Substitutions in a minibinder against excisionase

The target is an excisionase from Pseudomonadota, or possibly one domain of it. Its binding site combines a helical surface of mixed hydrophobic and polar side chains with a loop rich in valine and proline near the N-terminus.

Target sequence: MNQPNLPPVVVVPARYVLLPLANAITGYTVKAMERKIERGDWIEGKVWRRAPDGHIMIDIQGYQRWVENL

Starting sequence of the 94-residue minibinder: SLEEIEAINAGKTEDQLKLQLQPLIAFRAIFAKNSAELQAGLIKEMNEGGASEKQRAKAYAGFKAAKDRIEDLGRRIESKKKFVAEKRAARLAQ

The two are predicted to dock like this:
Amino acid sequence: MNQPNLPPVVVVPARYVLLPLANAITGYTVKAMERKIERGDWIEGKVWRRAPDGHIMIDIQGYQRWVENL
Amino acid sequence: SLEEIEAINAGKTEDQLKLQLQPLIAFRAIFAKNSAELQAGLIKEMNEGGASEKQRAKAYAGFKAAKDRIEDLGRRIESKKKFVAEKRAARLAQ
Repeated sequence: MNQPNLPPVVVVPARYVLLPLANAITGYTVKAMERKIERGDWIEGKVWRRAPDGHIMIDIQGYQRWVENL
Repeated sequence: SLEEIEAINAGKTEDQLKLQLQPLIAFRAIFAKNSAELQAGLIKEMNEGGASEKQRAKAYAGFKAAKDRIEDLGRRIESKKKFVAEKRAARLAQ
């Protein structure tokens, strides 16, 4: 029964995903996404953020908005 | 709303719509797949581990939100396909 603290994304597919899964969703390689983050093409808080453990997470809803504004 | 989606896409160029279309199709496909997997797992967990009516209601509200998002993505994709075809036809007629 020790799963009352299921992952924060419990009812909607993960809104925030780590780069390997984001690669599968977006088609961009991990390096390409890191470059977009570094260069500012993807804005922190809009397309990505740091998880508490320091890993980069892609905001899937933010990615959709970014795509819709290409 | 569908009217808002249509208005936005009507204002985009053929090239913008084409550029946006394939990533959005892929995104919807993956979102739908991940949603189905999470829902199946959560339903199993609730049934096996027991869940209050309140917990179940919250879960099913989330399932509906996921379904609504998948449907919204579908409408956006179909609208873009429509306007790509319309703008292409207009371009070729000139």

All structures and effects on binding here are computed predictions, plausible but not measured.

In the starting model, binder helix 2 sets Leu19 against target Leu70, Pro23 against Val67, Leu24 against Glu68, Phe27 against Ile25, Ile60 and Gln64, and Ile30 against Ile25. Binder helix 3 meets target Gln61 and Gln64, and its Arg76 and Lys80 form salt bridges with target Glu68. Every substitution is in the binder, and each mutant is compared with the parent sequence, meaning the best design up to that point.

The first mutant, L42F with L73S, gives a predicted loss. In the parent, Leu42 on helix 2 touches target Val10, and Leu73 on helix 3 lies against target Gln64. Serine is probably too short to cover that glutamine, while phenylalanine needs more room beside the target loop. The mutant cannot be placed reliably on the target, so both explanations are inferences.

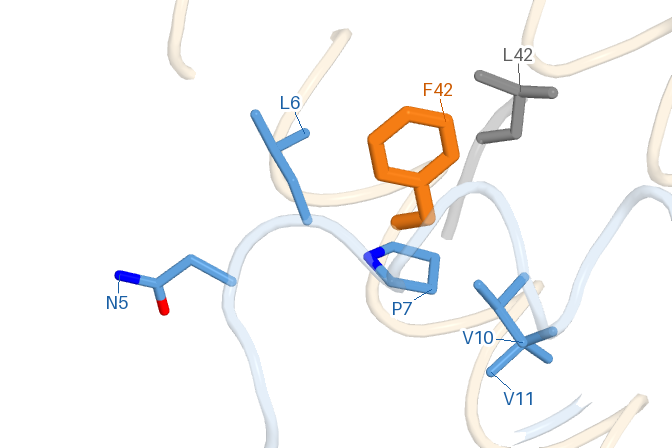
Binder substitution L42F near target Leu6, Pro7, Val10 and Val11, with the old side chain gray, the new one orange and target residues blue. Dashes in these pictures mark polar contacts in a single prediction; a bond that most other predictions lack is treated as absent in the text.

Q20V with L73Y is predicted to destabilize the complex. Binder Gln20, on helix 2, rests against target Val67 and Glu68 and hydrogen bonds to the backbone of Glu68 and Leu70. A valine side chain cannot form those bonds, and tyrosine at 73 may crowd target Gln64. No dependable pose is available to tell these effects apart.

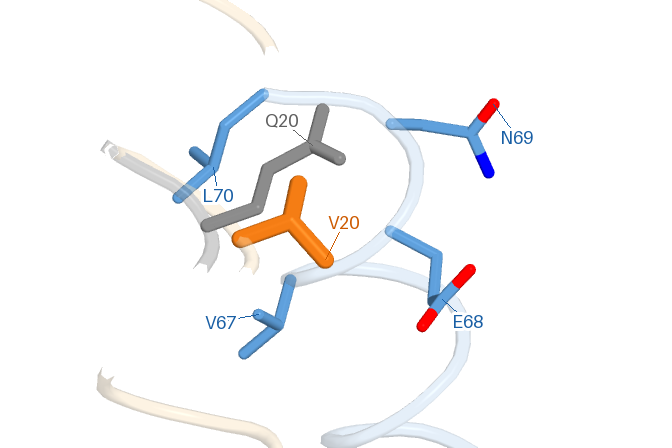
Q20V overlaid on the parent pose, beside target Val67, Glu68 and Leu70.

The mutant carrying Q20S and L24A is inferior by the score. Serine remains polar but probably falls short of the target backbone, and alanine removes most of the helix 2 side chain that leans on target Glu68. Both could loosen the hold on the target's C-terminal end, although the modelled placement is uncertain.

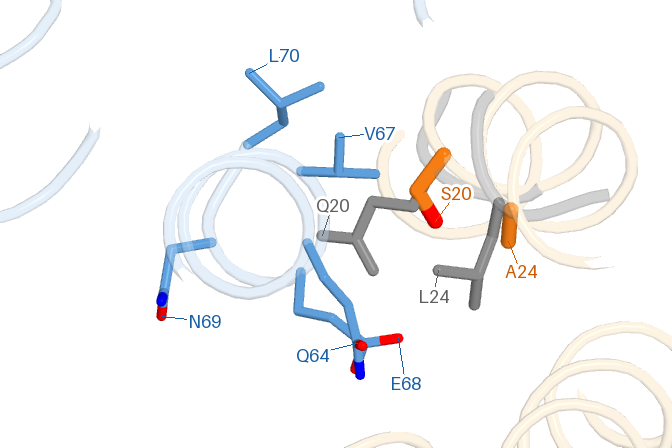
Q20S and L24A on the parent pose, with target Gln64, Val67, Glu68 and Leu70.

Pairing L24A with I30W brings a predicted loss. Besides trimming the leucine next to target Glu68, this puts a bulky indole farther along helix 2, where Ile30 meets target Ile25. Lost packing or crowding could be responsible, but the model settles on no clear arrangement.

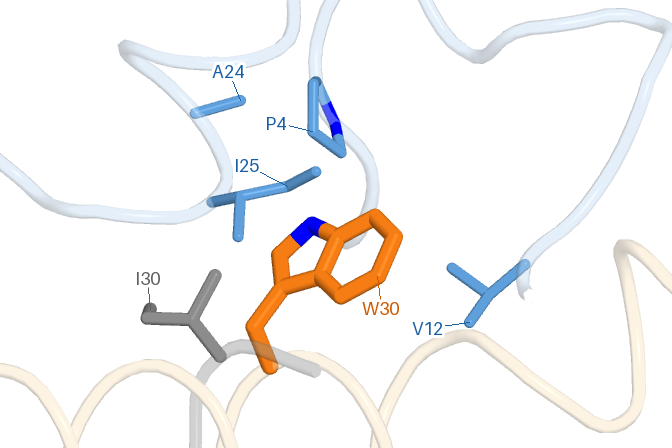
I30W with target Val12, Ala24 and Ile25.

L42E with R69Y is predicted to stabilize the complex. Glu42 gives up the leucine's contact with target Val10 and finds no lasting partner. On helix 3, Tyr69 does what the arginine does, lying against target Gln61 and hydrogen bonding to Gln64, while binder Phe31 gains a contact with target Ile60. A rigid ring may fill this role at a lower conformational cost than a flexible arginine, though neither substitution is tested alone. Both are carried into the parent sequence.

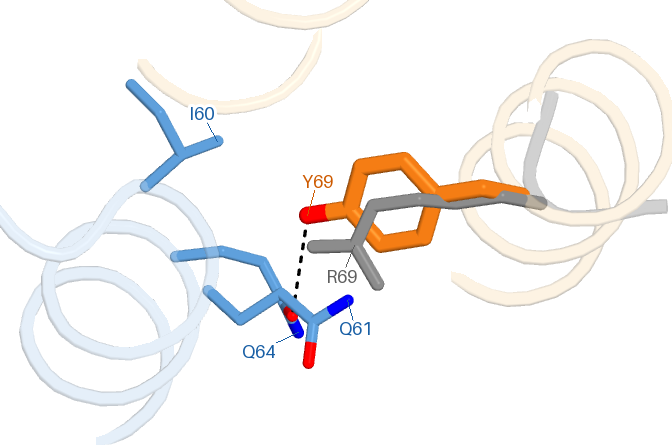
R69Y beside target Ile60, Gln61 and Gln64.

P23F together with A65L produces a large predicted loss. Binder Pro23 sits against target Val67, and Ala65 on helix 3 only grazes target Pro13. Both replacements are much bulkier and might hold the helices away from the target, but there is no trustworthy pose in which to check this.

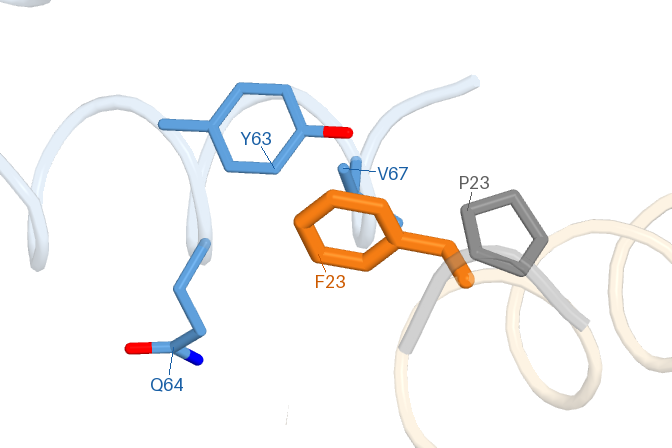
P23F superimposed on the parent pose, near target Tyr63, Gln64 and Val67.

The K12N and F27R mutant is far inferior by the score. In the parent, Lys12 reaches from a binder loop to hydrogen bond with the backbone of target Glu68, and Phe27 nestles among target Ile25, Ile60, Tyr63 and Gln64. The mutant's binding mode is unresolved. Burying a charge in that largely hydrophobic patch is likely costly, and asparagine may be too short to replace the lysine.

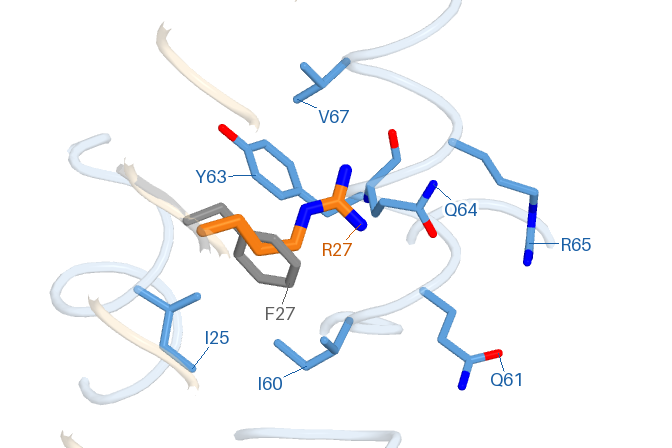
F27R on the parent pose, among target Ile25, Ile60, Tyr63 and Gln64.

Q20S with G62A gives a predicted loss. Shortening Gln20 again puts its bonds to the target backbone at risk, while alanine adds a methyl group where helix 3 brushes target Val11 and Val12. The prediction leaves the docking in doubt, so either could contribute.

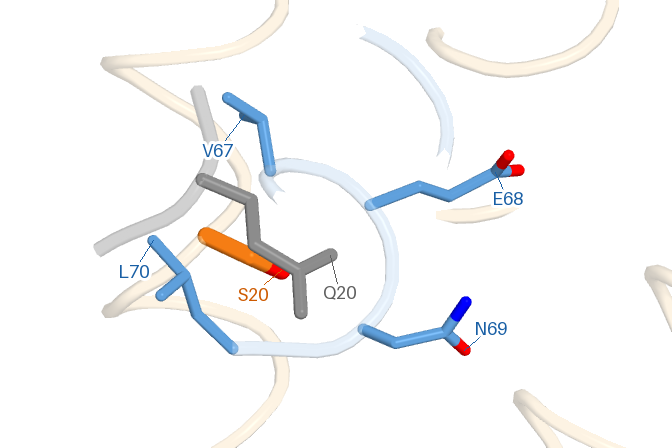
Q20S beside target Val67, Glu68, Asn69 and Leu70.

Combining F27I and I30R yields a large predicted gain. Ile27 keeps contact with target Tyr63 and Gln64 but no longer reaches Ile25 or Ile60. Arg30 loses the contact with target Ala24, stays against Ile25 and adds a hydrogen bond to the Ile25 backbone. Binder Phe31 trades target Ile60 for Val12, which binder Ala65 now also meets. Arginine plausibly suits this edge of the patch because its aliphatic stem covers the isoleucine while its polar tip reaches the backbone. The parent sequence takes up both substitutions.

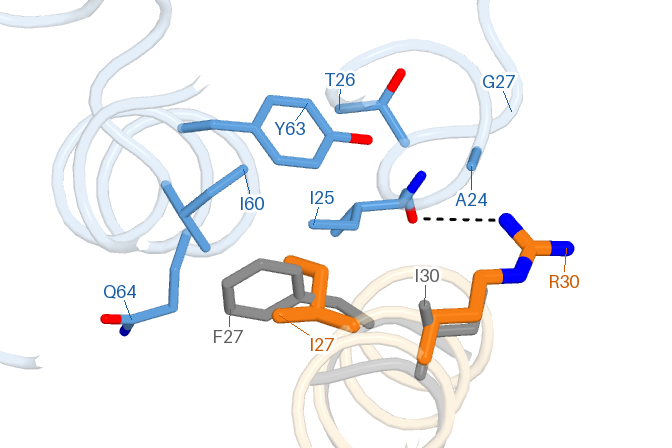
F27I and I30R with target Ala24, Ile25, Ile60, Tyr63 and Gln64.

I27F with R30V is predicted to destabilize the complex strongly. Phe27 recovers target Ile25 and Ile60, and Val30 touches Ile25 without the backbone hydrogen bond. The binder shifts, bringing its Phe31 onto target Pro13 and taking its Ala65 off target Val12. Since the loss comes despite broader packing at 27, removal of the arginine is the likelier cause.

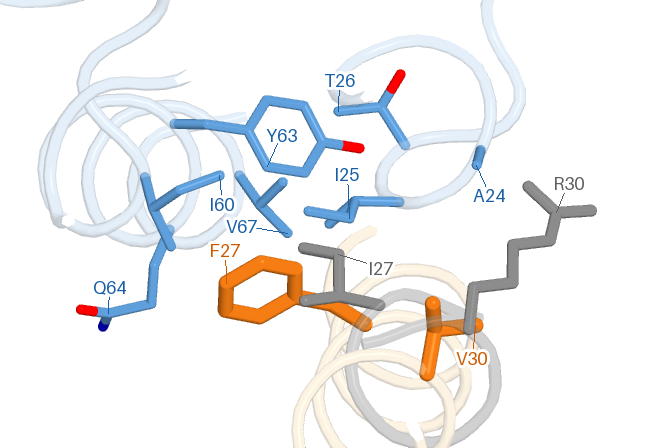
I27F and R30V with target Ile25, Ile60, Tyr63 and Gln64.

For Q20H with Y69H, the result is a large predicted loss. Both parent residues make hydrogen bonds, Gln20 to the backbone of target Glu68 and Leu70, and Tyr69 to target Gln64. Histidine can also hydrogen bond, but its reach and geometry differ and may suit neither position. No reliable complex emerges to show how it sits.

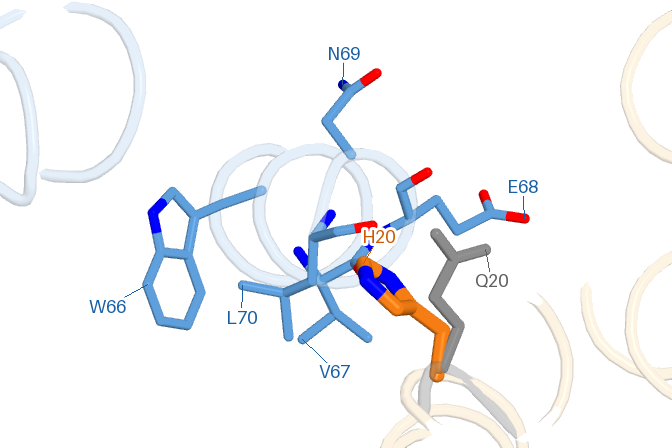
Q20H laid onto the parent pose, near target Val67, Glu68 and Leu70.

P23D with R30K is far inferior by the score. Aspartate puts a negative charge where proline faces hydrophobic target Val67, close to the acidic Glu68. Lysine preserves the charge at 30 but lacks the guanidinium group that presumably bonds to the backbone of target Ile25. With two substitutions and an uncertain pose, whether lysine alone would serve remains open.

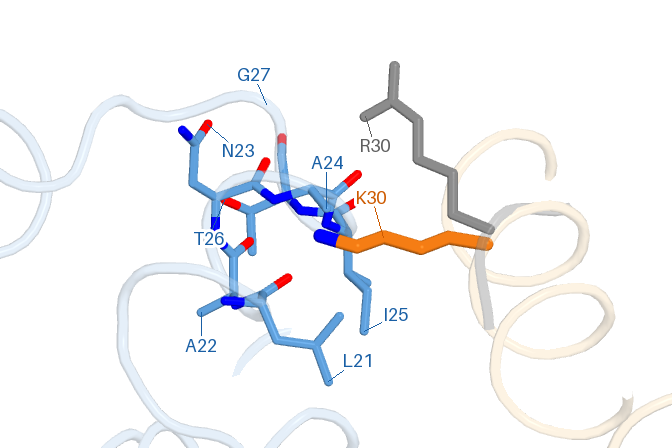
R30K on the parent pose, beside target Ala24, Ile25, Thr26 and Gly27.

L19M and Q20N together lead to a large predicted loss. Methionine retains the hydrophobic character of Leu19, which contacts target Leu70, and asparagine retains the amide of Gln20 on a chain one methylene shorter. The mutant has no well-defined placement, but the result fits the idea that position 20 needs both the amide and its full reach.

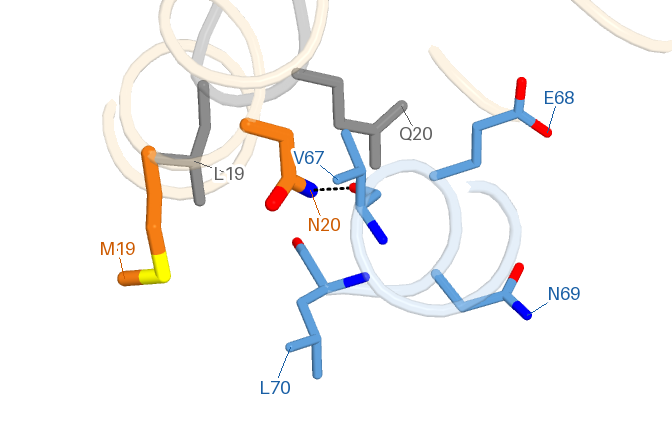
L19M and Q20N near target Val67, Glu68, Asn69 and Leu70.

The I27F and E42L mutant is superior by the score. Phe27 again spans target Ile25, Ile60, Tyr63 and Gln64, whereas Leu42 only skims target Val9. As the pose adjusts, binder Leu24 gains target Val67, Arg30 gains target Gly27 and Phe31 gains target Ile25, while Ala65 leaves target Val12. The contacts suggest that fuller packing by the ring matters more than the leucine, and they support blaming R30V for the earlier loss with I27F. Both substitutions, which restore starting residues, enter the parent sequence.

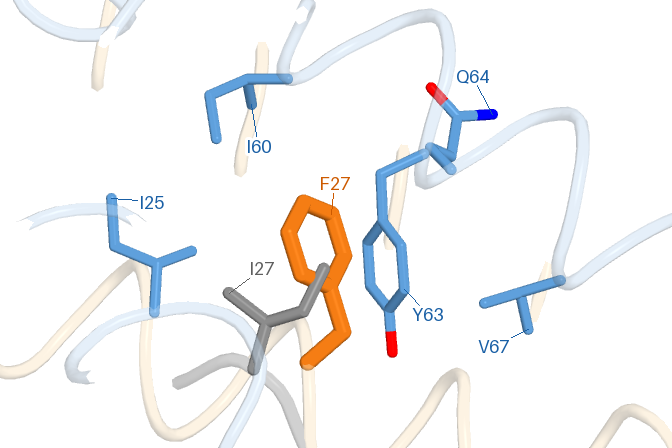
I27F among target Ile25, Ile60, Tyr63, Gln64 and Val67.

L19Y with P23L is predicted to destabilize the complex. Tyr19 keeps the contact with target Leu70, and Leu23 presses on target Val67, where the parent's proline now only lightly meets Val67 and Leu70. These contacts do not explain the loss.

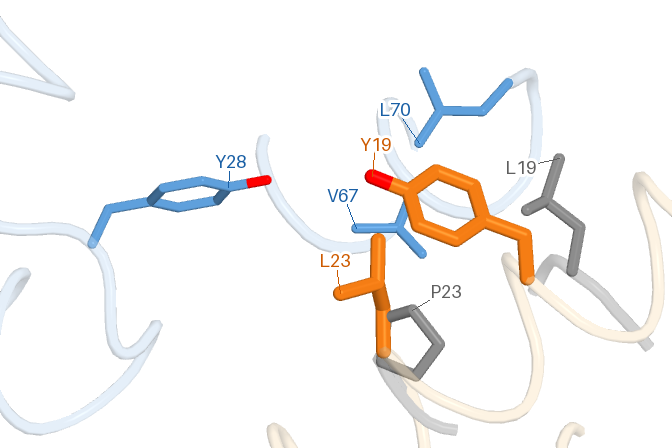
L19Y and P23L with target Tyr28, Val67 and Leu70.

Introducing P23W and F27W causes a large predicted loss. The two indoles lie one helical turn apart, replacing a compact proline by target Val67 and a phenyl ring already in contact with target Ile25, Ile60 and Tyr63. Overcrowding is a reasonable guess, though the model cannot position this mutant with confidence.

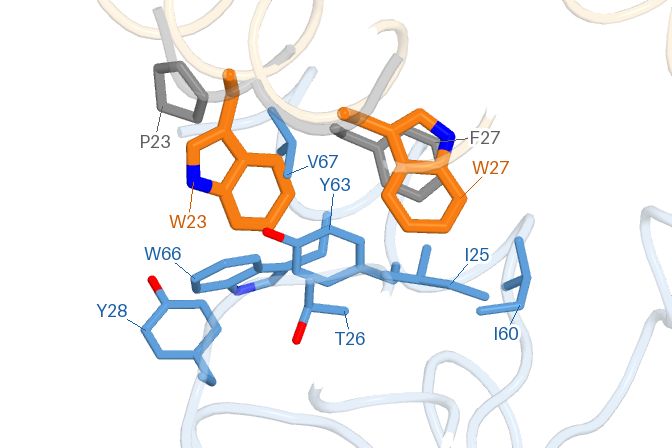
P23W and F27W overlaid on the parent pose, with target Ile25, Ile60, Tyr63 and Val67.

L24Y with F27M is far inferior by the score. Met27 touches the same target residues as phenylalanine, and Tyr24 adds a contact with target Gln64 and a hydrogen bond to Glu68. Binder Lys12 gains a salt bridge to target Glu68, and binder Gln20 and Arg30 pick up target Val67 and Ala24, respectively. However, binder Arg76 loses its salt bridge to Glu68, Phe31 leaves target Ile60 and Asn34 leaves target Ile25. The new contacts apparently do not compensate, perhaps because tyrosine disturbs the arrangement around Glu68 or methionine fills the patch less snugly.

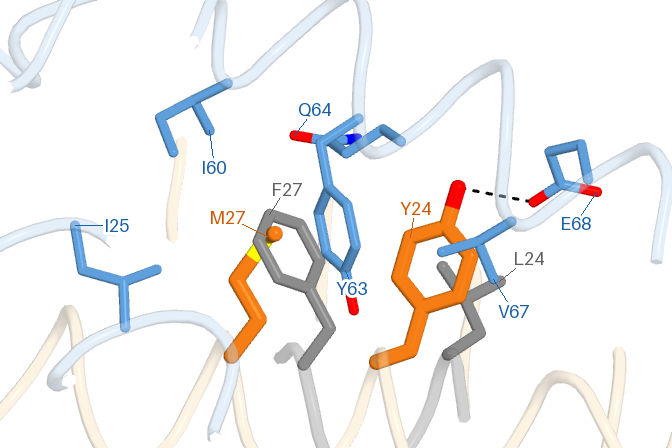
L24Y and F27M with target Ile25, Ile60, Tyr63, Gln64 and Glu68.

R30E with G49S is predicted to destabilize the complex greatly. In the parent, Arg30 lies against target Ile25 and Gly27, while Gly49 on helix 2 has no persistent target contact. Glutamate is shorter than arginine and would be a poor partner for nearby backbone carbonyls. That makes it the more likely cause, although the pose is undetermined and an effect of Ser49 cannot be excluded.

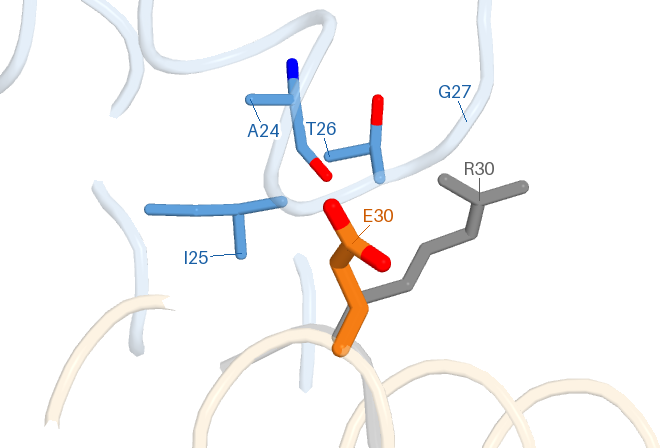
R30E on the parent pose, beside target Ala24, Ile25, Thr26 and Gly27.

The best design overall is the parent sequence that results from I27F and E42L. It differs from the start only by I30R and R69Y, is far superior to it by the score, and has a confidently predicted interface.

Final sequence: SLEEIEAINAGKTEDQLKLQLQPLIAFRARFAKNSAELQAGLIKEMNEGGASEKQRAKAYAGFKAAKDYIEDLGRRIESKKKFVAEKRAARLAQ

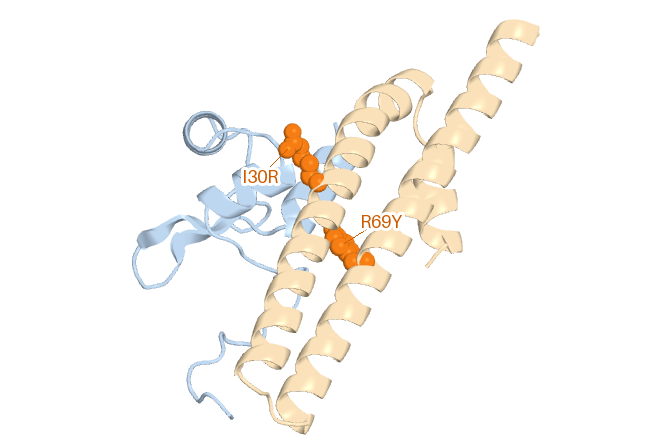
The whole final complex, with the target pale blue, the binder pale orange and the side chains from I30R and R69Y as orange spheres.

The predictions favor a binder with a hydrophobic center and polar groups of the proper reach around it. At the center, binder Phe27 covers target Ile25, Ile60, Tyr63 and Gln64, and binder Phe31 links that patch to target Val12 and Pro13. Binder Leu38 and Ala66 also meet Val12, the latter with a hydrogen bond between backbones. At the edges, the favored residues are a long, positive arginine at 30, against target Ile25 and Gly27, and a tyrosine at 69 that lies on target Pro13 and Gln61 and bonds to Gln64. That pair is supported jointly, as neither is tested alone.

Toward the target's C-terminus, the models favor glutamine at binder position 20 for its backbone hydrogen bonds, leucines at 19, 24 and 73 for packing, a compact proline at 23, and the basic Lys12, Arg76 and Lys80 around target Glu68. As far as paired substitutions can show, the things to avoid are a charge or an oversized ring at 27, bulk or acidity at 23, a shorter or differently shaped residue at 20, a much smaller or larger one at 24 or 73, and replacement of the arginine at 30.